# Fitting a nanobody to a mixed polar and nonpolar amidase surface

A surface where acidic and basic side chains lie among leucines, a phenylalanine and exposed backbone poses an awkward chemical problem. A binder has to cover the greasy parts while compensating the polar groups it strips of water. Here that surface belongs to an N-acetylmuramoyl-L-alanine amidase from Holdemanella, and the binder is a 126-residue nanobody. All structures and effects on binding are computed by a structure prediction model, not measured.

Target sequence: MHLNSSEYEANGYEIYCDFNNKNTLKVSNSILKQLDQFDYSTNRGLLDTNETPLYVVKNNKVDAILIEAGFISDDSDLYYLKNYTKNIATAIAKGIKKSLN

Starting nanobody: QVQLQESGGGLVQAGGSLRLSCAASGSIRRSDAMGWYRQAPGKEREFVAGILSNGTADYADSVKGRFTISRDNAKNTVYLQMNSLKPEDTAVYYCAVGRVRYIFDVWPNSSYYAYWGQGTQVTVSS

A model of the two together, with the target as the first chain:
């Protein structure tokens, strides 16, 4: 799980995954659905690591995704990230669990 | 802010072909979905075709086999090759860009597209 920072007034959550890897798509989609049910910020969607390479995802030997849970530069995102961390983590964990069934 | 510029519309005889282009600029992400919608006079805007960054595409049933969507990710440009055109294809064609949110849901749904072009007229004469 990662946190975005921006001076451009961005907010929301997003997941980077390999669009050509069906397993990471399935997991990422499931996690986004759970985060969206909590509805703490804007659903910014999925980002394809083949178009926006990330070192940690690109260099992993297993299926990997990167979750950007919010922008600390946005006051509302920061509030939820600080005060509702358990809820966000629970949503992510539930998303992973559901995707494995 | 995403700006969309359509081109390639015009008048063509039935059975003919046209190729539409739409260049996206501004805060577009290469991972965003791109698509085409159309609206004929007195009708609702309808989905034509959509495409993901990895080339996965979907089409409305009415255009399958006749239209082909493609994209150039480096140029953030989406194309619609329209073959075997019919008078019922006459419409204003709109380019759209949106976030890829629920890949396993109906991603051609217009509510997933946040940015729209001004449209280009396609007229197919009999």
């Amino acid at each position: 799980m990662h946190l975005n920072s921006s001076e451009y007034e961005a907010n929301g959550y997003e997941i980077y995954c390999d669009f050509n890897n069906k397993n990471t798509l399935k997991v990422s989609n499931s996690i986004l659905k759970q985060l969206d049910q909590f509805d703490y910020s804007t659903n910014r969607g999925l980002l394809d690591t083949n178009e926006t390479p990330l070192y940690v995802v690109k260099n992993n030997k297993v299926d990997a995704i990167l979750i950007e849970a919010g922008f600390i530069s946005d006051d509302s995102d920061l509030y939820y990230l600080k005060n509702y961390t358990k809820n966000i983590a629970t949503a992510i964990a539930k998303g992973i669990k559901k995707s494995l069934n | 802010q995403v700006q969309l510029q359509e081109s390639g519309g015009g008048l063509v005889q039935a059975g003919g072909s046209l190729r539409l282009s739409c260049a996206a600029s501004g805060s577009i992400r290469r991972s965003d979905a791109m698509g085409w919608y159309r609206q004929a006079p007195g009708k609702e805007r309808e989905f034509v075709a959509g495409i993901l960054s990895n080339g996965t595409a979907d089409y409305a049933d009415s255009v399958k086999g006749r239209f082909t969507i493609s994209r150039d990710n480096a140029k953030n440009t989406v194309y619609l090759q329209m073959n075997s055109l019919k008078p019922e294809d006459t419409a204003v064609y709109y380019c759209a860009v949106g976030r890829v949110r629920y890949i396993f849901d109906v991603w051609p749904n217009s509510s997933y597209y946040a940015y729209w072009g001004q449209g280009t007229q396609v007229t197919v004469s009999s």

Numbering is sequential along each chain, without an antibody scheme. Mutations are always in the binder, and each variant is compared with the parent sequence, the best design up to that point.

## p.Arg29Leu, p.Val100Ser and p.Arg101Thr

Arg29, in CDR1, forms a salt bridge with target Glu14, hydrogen-bonds to the Arg44 backbone and lies against Leu47. In CDR3, Val100 touches target Phe19 and pairs backbones with Leu46, while Arg101 bonds to the target's Asn43 backbone. Against the parent sequence, these mutations are predicted to leave a poorer binder. No reliable pose emerges, and with three contacting residues changed, none can be singled out.

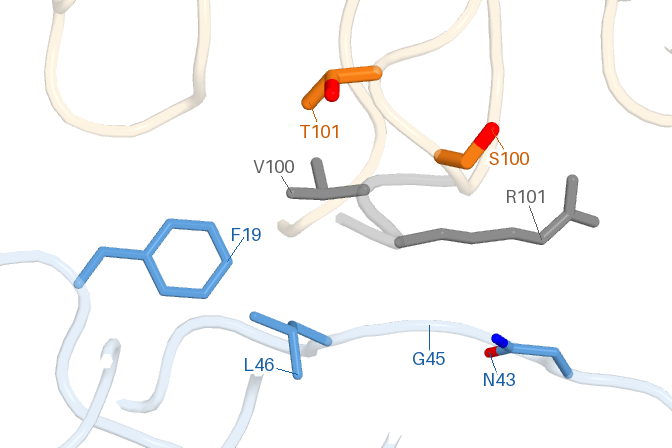
Mutations p.Arg101Thr and p.Val100Ser, laid onto the parent's pose, with old side chains gray, new ones orange and target Phe19, Asn43, Gly45 and Leu46 blue. Only one of the repeated predictions is pictured each time, with dashes for its possible hydrogen bonds; only those that persist from model to model count as bonds in the text.

## p.Asp105Trp

Asp105, in CDR3, only grazes target Lys33. With tryptophan here, predicted binding suffers, and the model cannot place the binder confidently. A bulky neutral ring may be a poor substitute for a carboxylate near that lysine.

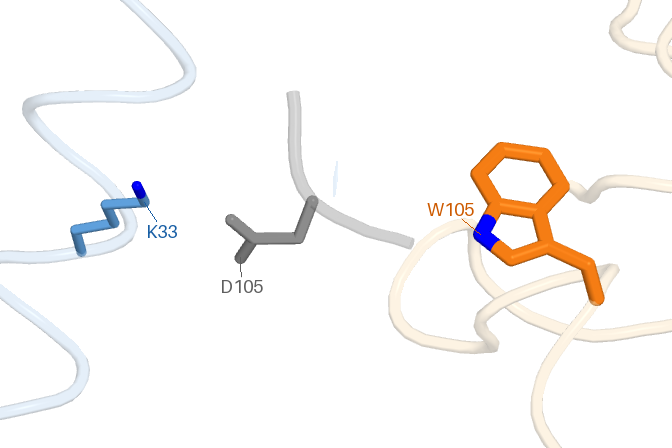
Mutation p.Asp105Trp, laid onto the parent's pose, beside target Lys33.

## p.Val106Asp

Val106, in CDR3, has no lasting target contact. With aspartate, the binder may well bind more avidly, by the model's estimate, and the mutation is kept. Asp106 makes no steady contact either, but binder Tyr102, Ile103 and Phe104 gain contacts with target Asn29, Phe19 and Lys33 respectively, while Arg101 loses its backbone bond. I suspect the loop settles differently.

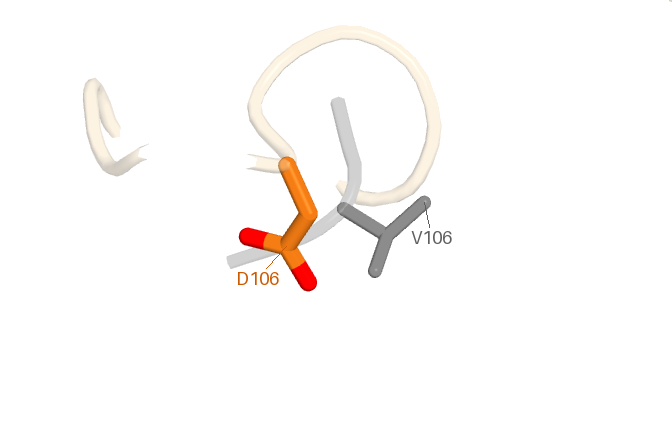
Mutation p.Val106Asp, with no target residue close enough to draw.

## p.Thr56Asn, p.Tyr112Asn and p.Ala114Asp

Thr56 in CDR2 and Tyr112 and Ala114 in CDR3 all lack steady target contacts. In a word, the prediction is better, and all three mutations carry forward. The new residues also stay off the target. Binder Val100 now packs against target Leu46 and Arg101 regains its bond to Asn43, though Tyr102 and Ile103 shed some packing. The contacts offer no clear explanation.

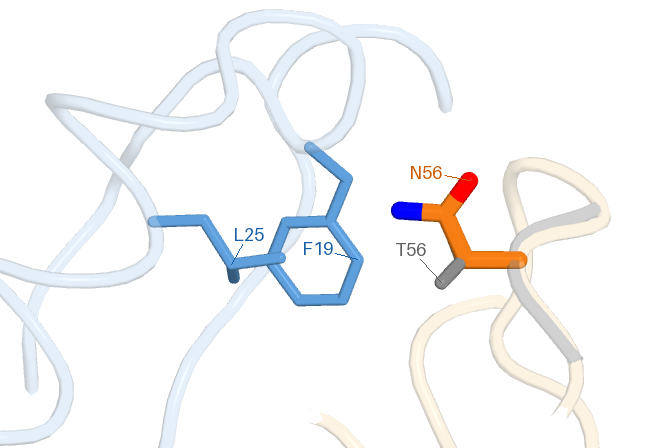
Mutation p.Thr56Asn, with the old binder laid onto the new pose, and target Phe19 and Leu25.

## p.Arg29Lys

In this parent sequence, Arg29 bonds to the backbone of target Arg44 and rests on Leu47. Lysine takes predicted binding down. It keeps neither contact, yet still puts a positive charge near Arg44, and binder Ser31 and Asn73 lose hydrogen bonds too. Charge alone seems insufficient: arginine's reach and flat, multi-donor guanidinium probably matter.

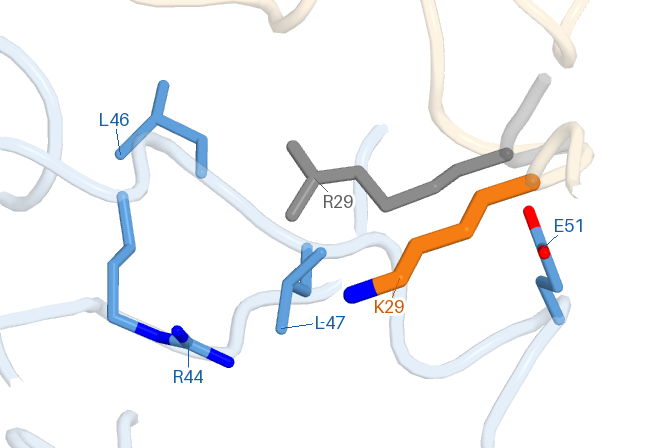
Mutation p.Arg29Lys with target Arg44, Leu46, Leu47 and Glu51.

## p.Ser31Trp

Ser31, in CDR1, nestles against target Leu47 and Asp48, bonding to the latter's backbone. Tryptophan is predicted to make a poorer binder than the parent. It finds no stable contact, and binder Arg29 loses its hold on target Arg44 and Leu47. The indole is probably too large for this spot.

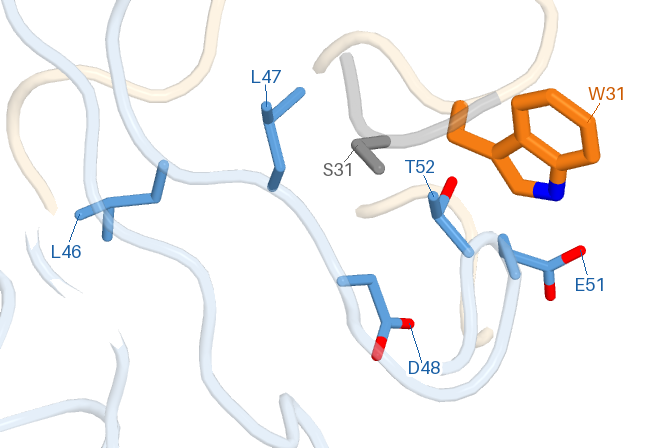
Mutation p.Ser31Trp with target Leu46, Leu47, Asp48, Glu51 and Thr52.

## p.Ser53Phe, p.Arg99Lys and p.Asp106Ser

Ser53, in CDR2, hydrogen-bonds to target Asp48; Arg99, in CDR3, lies against target Arg44; Asp106 has no regular partner. Predicted binding suffers badly, and no dependable pose remains. Phenylalanine cannot replace serine's hydrogen bond, a plausible cause, though the other mutations may contribute.

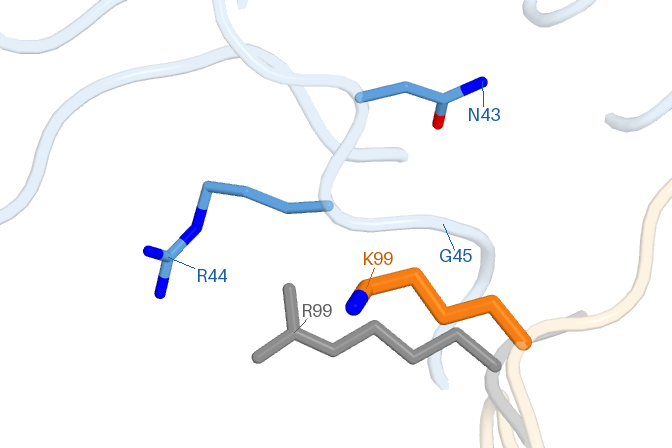
Mutation p.Arg99Lys, laid onto the parent's pose, with target Asn43, Arg44 and Gly45.

## p.Arg30Glu, p.Arg99Val and p.Pro108Ser

Arg30, in CDR1, forms a salt bridge with target Glu51, Arg99 lies against target Arg44, and Pro108 in CDR3 has no steady contact. This variant is expected to bind far more avidly, and it becomes the parent sequence.

Val99 still packs against Arg44, and Ser108 stays off the target. Binder Val100 gains target Phe19, while Tyr102 gains Leu32 and a hydrogen bond to Asn43. Removing a positive charge beside Arg44 may help, but Glu30 trades a salt bridge for a like-charge approach to Glu51. Simple charge matching cannot explain it all, and no one mutation earns the credit.

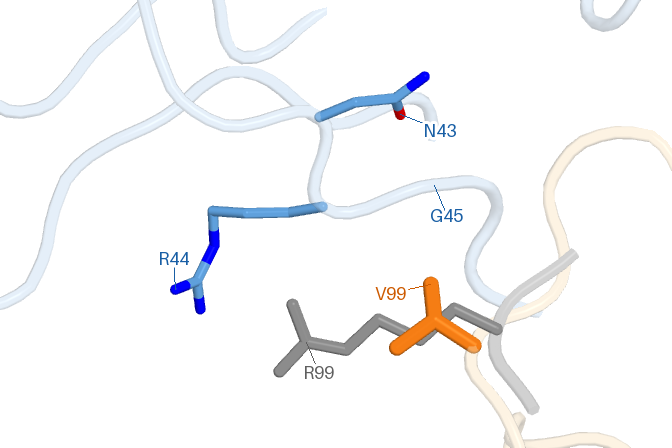
Mutation p.Arg99Val with target Asn43, Arg44 and Gly45.

## p.Ser31Gly, p.Leu52Ser and p.Phe104Trp

Ser31 contacts target Leu47 and the Asp48 backbone, Leu52 in CDR2 has no steady partner, and Phe104 rests on target Leu25. The computed verdict is much worse, with no credible pose. Glycine could loosen CDR1, or tryptophan could crowd Leu25, but the effects cannot be separated.

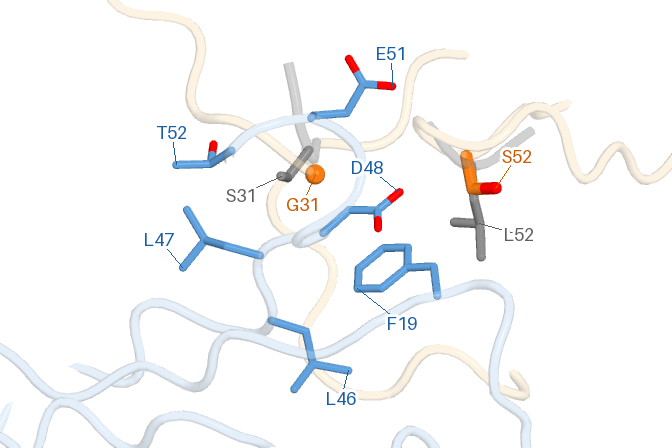
Mutations p.Ser31Gly and p.Leu52Ser with target Phe19, Leu46, Leu47, Asp48, Glu51 and Thr52.

## p.Arg101Tyr

Arg101 lies along target Leu32 and Asn43 and bonds to the Asn43 backbone. Tyrosine sends predicted binding sharply down, leaving the pose uncertain. A rigid ring probably cannot copy a flexible chain that both packs and delivers a hydrogen-bond donor.

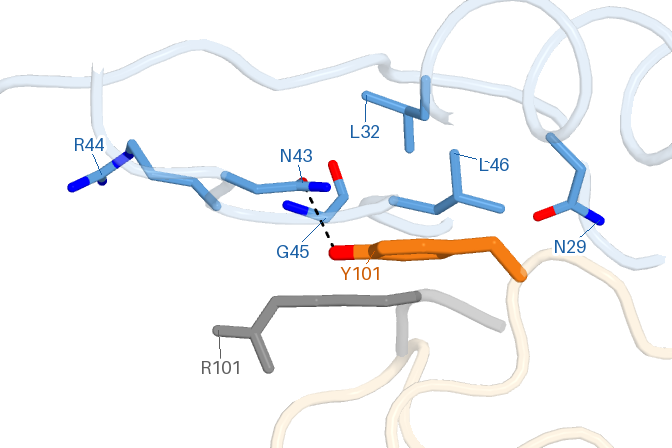
Mutation p.Arg101Tyr with target Asn29, Leu32, Asn43, Arg44, Gly45 and Leu46.

## p.Arg29Ser

Arg29 here engages target Glu14, the Arg44 backbone and Leu47. Serine is predicted to leave a far poorer binder, which the model cannot dock convincingly. It is presumably too short to span those partners, and easing the repulsion with Arg44 evidently does not compensate.

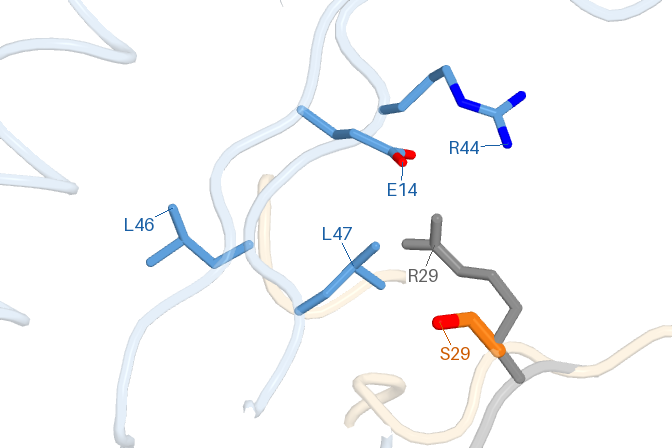
Mutation p.Arg29Ser, laid onto the parent's pose, with target Glu14, Arg44, Leu46 and Leu47.

## p.Glu30Ser, p.Asn56Thr and p.Arg101Tyr

Glu30 sits against target Glu51, Asn56 has no steady contact, and Arg101 holds target Leu32 and Asn43. Modelled binding suffers heavily. Ser30 still touches Glu51 and Thr56 remains free. Tyr101 touches Asn43 but loses Leu32 and the backbone bond, and neighbouring Tyr102 loses its own bond to Asn43. Since p.Arg101Tyr is also damaging alone, it is the likeliest cause.

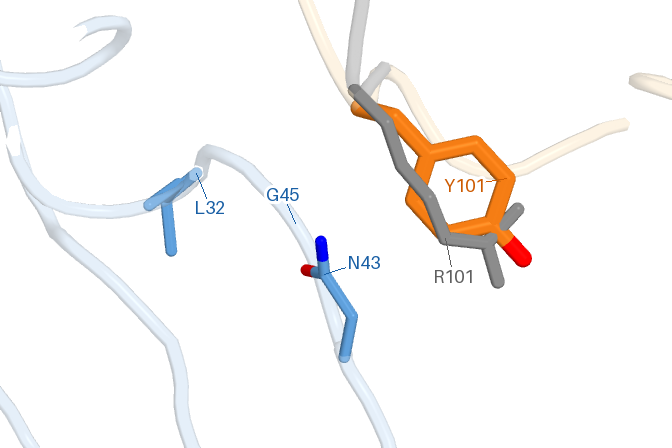
Mutation p.Arg101Tyr with target Leu32, Asn43 and Gly45.

## p.Tyr102Glu

Tyr102 lies across target Leu32, Lys33 and Asp36 on a helix, hydrogen-bonding to Asp36 and Asn43. With glutamate, the binder is expected to bind far less avidly. Glu102 merely brushes target Asn29. It lacks the ring and the hydroxyl donor, and Asp36 may repel it.

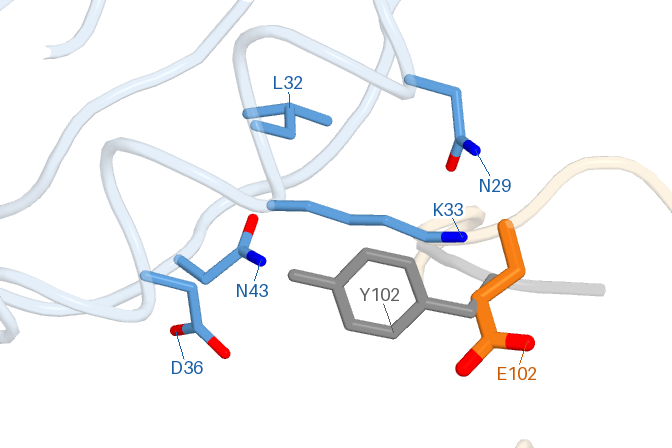
Mutation p.Tyr102Glu with target Asn29, Leu32, Lys33, Asp36 and Asn43.

## p.Ser53Gly, p.Asn54Gln and p.Asp105Glu

Ser53 bonds to target Asp48 and touches Glu51. Asn54 packs against target Phe19 and bonds to its backbone and to Asn20, while Asp105 now forms a salt bridge with target Lys33. Summed up briefly, the prediction is far worse. Glu105 keeps the bridge, but Gly53 and Gln54 only skim Glu51. That points to the lost CDR2 hydrogen bonds, without proving it.

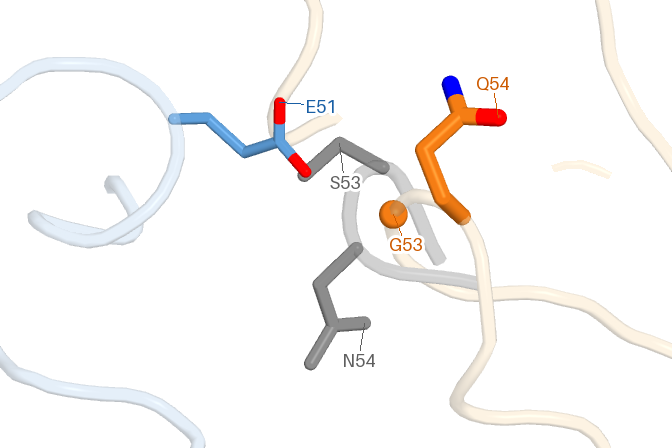
Mutations p.Asn54Gln and p.Ser53Gly, with the old binder laid onto the new pose, and target Glu51.

## p.Glu30Arg, p.Val99Arg and p.Asp106Val

These mutations restore three starting residues. Glu30 touches target Glu51, Val99 touches target Arg44, and Asp106 has no steady partner. Predicted binding falls steeply. Both arginines keep those packing partners, though Arg30 forms no salt bridge, and Val106 stays free. Binder Ile103 gains contacts, but Tyr102 loses packing on target Leu32 and Asp36 and its bond to Asn43. The original residues may, collectively, seat Tyr102 less well.

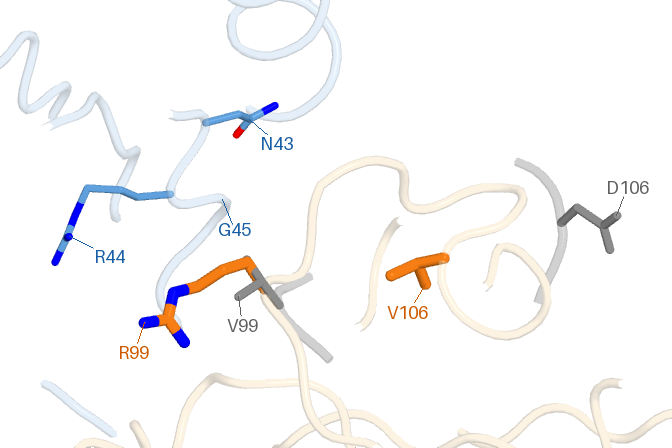
Mutations p.Val99Arg and p.Asp106Val with target Asn43, Arg44 and Gly45.

## p.Leu52Ile, p.Ser53Ala and p.Arg101His

Leu52 makes no steady contact, Ser53 bonds to target Asp48, and Arg101 bonds to the target's Asn43 backbone. The variant is predicted to be a much poorer binder than the parent, without a trustworthy pose. Alanine lacks the hydroxyl and histidine lacks arginine's reach, so both bonds are plausibly at risk.

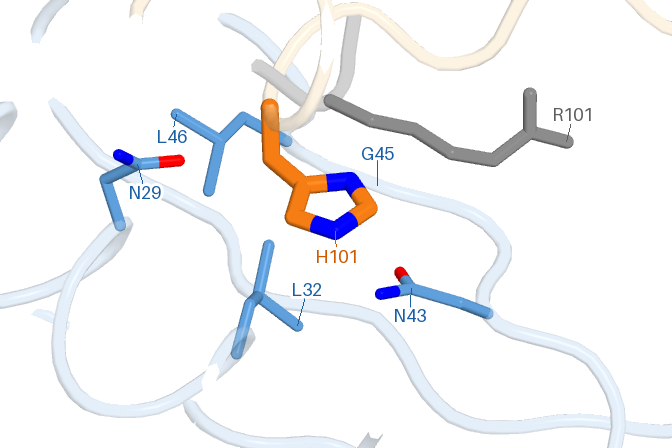
Mutation p.Arg101His with target Asn29, Leu32, Asn43, Gly45 and Leu46.

## p.Tyr102Lys

Tyr102 links the target's helix, at Leu32, Lys33 and Asp36, to its loop at Asn43. With lysine, computed binding suffers greatly and no pose is convincing. Since neither charge substitutes for tyrosine, ring packing and hydroxyl bonding probably matter more than complementing one of the helix's charges.

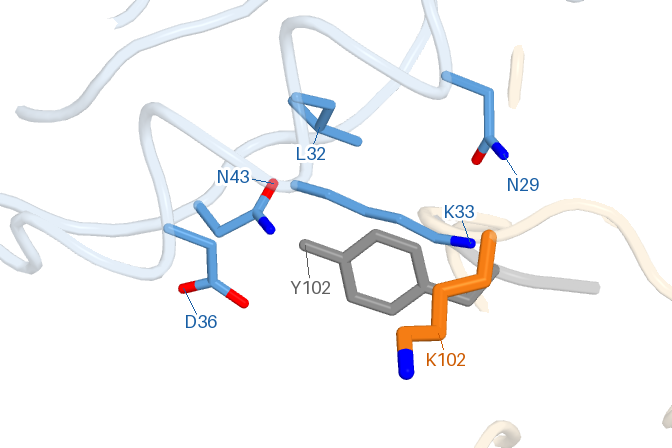
Mutation p.Tyr102Lys, laid onto the parent's pose, with target Asn29, Leu32, Lys33, Asp36 and Asn43.

## p.Asp105Asn

Asp105 pairs with target Lys33. With asparagine, the model expects much less avid binding and finds no secure pose. The amide nearly preserves the shape while removing the charge, which suggests that the carboxylate is what counts.

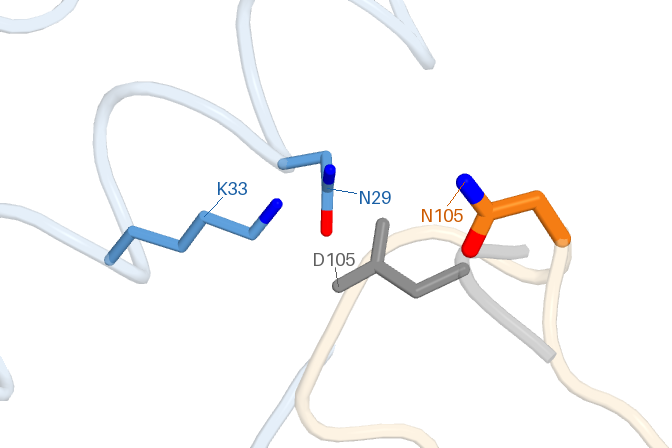
Mutation p.Asp105Asn, laid onto the parent's pose, with target Asn29 and Lys33.

## p.Asn54Thr, p.Val99Ile and p.Tyr102Glu

Asn54 bonds to target Phe19 and Asn20, Val99 rests on target Arg44, and Tyr102 spans the target's helix and Asn43. My summary of the prediction is much worse. Thr54 keeps the Phe19 packing without the hydrogen bonds, and Ile99 only grazes target Arg44 and Gly45. Glu102 forms a salt bridge with target Lys33, but binder Asp105 loses its own. One exchanged ion pair probably cannot repay the loss of tyrosine.

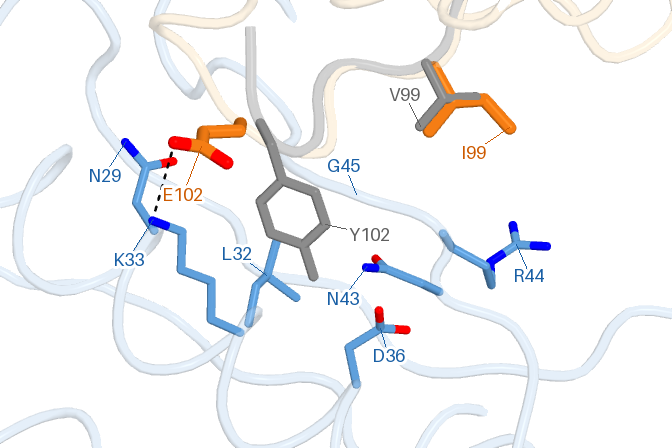
Mutations p.Tyr102Glu and p.Val99Ile with target Asn29, Leu32, Lys33, Asp36, Asn43, Arg44 and Gly45.

## The resulting design and what this target wants

The best design carries p.Arg30Glu, p.Thr56Asn, p.Arg99Val, p.Val106Asp, p.Pro108Ser, p.Tyr112Asn and p.Ala114Asp. It is predicted to bind far better than the start, with moderate confidence in its interface.

Final nanobody: QVQLQESGGGLVQAGGSLRLSCAASGSIRESDAMGWYRQAPGKEREFVAGILSNGNADYADSVKGRFTISRDNAKNTVYLQMNSLKPEDTAVYYCAVGVVRYIFDDWSNSSNYDYWGQGTQVTVSS

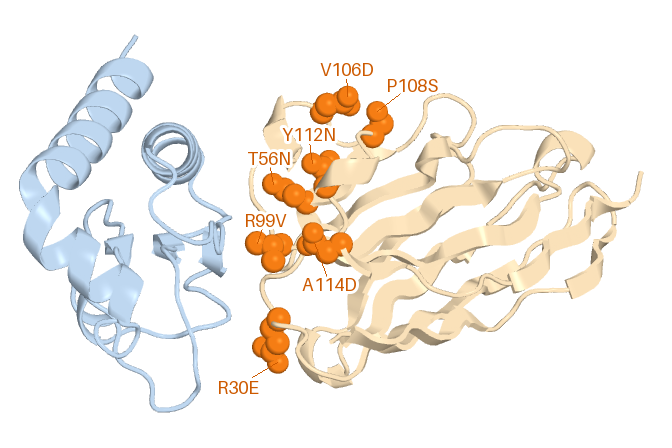
The final complex, target pale blue and binder pale orange, with side chains that differ from the start as orange spheres.

In CDR3, the predictions favor Arg101 reaching the target's Asn43 backbone, Tyr102 packing on the helix while bonding to Asp36 and Asn43, and a carboxylate at binder position 105 facing target Lys33. In CDR1, they favor Arg29 spanning target Glu14, Arg44 and Leu47, and a small residue, Ser31, beside Asp48.

With less direct support, they favor short polar Ser53 and Asn54 bonding to target Asp48, Phe19 and Asn20, and nonpolar Val100 and Phe104 covering target Phe19, Leu46 and Leu25. Binder Glu30 and Val99 are favored only as part of a group. The predicted gains all involve polar substitutions away from direct contact, of which only Asp106 is tested alone.

The predictions argue against bulk at binder position 31, a neutral residue at 105, a charge in place of Tyr102, and trading Arg29 or Arg101 for side chains that cannot make the same backbone hydrogen bonds.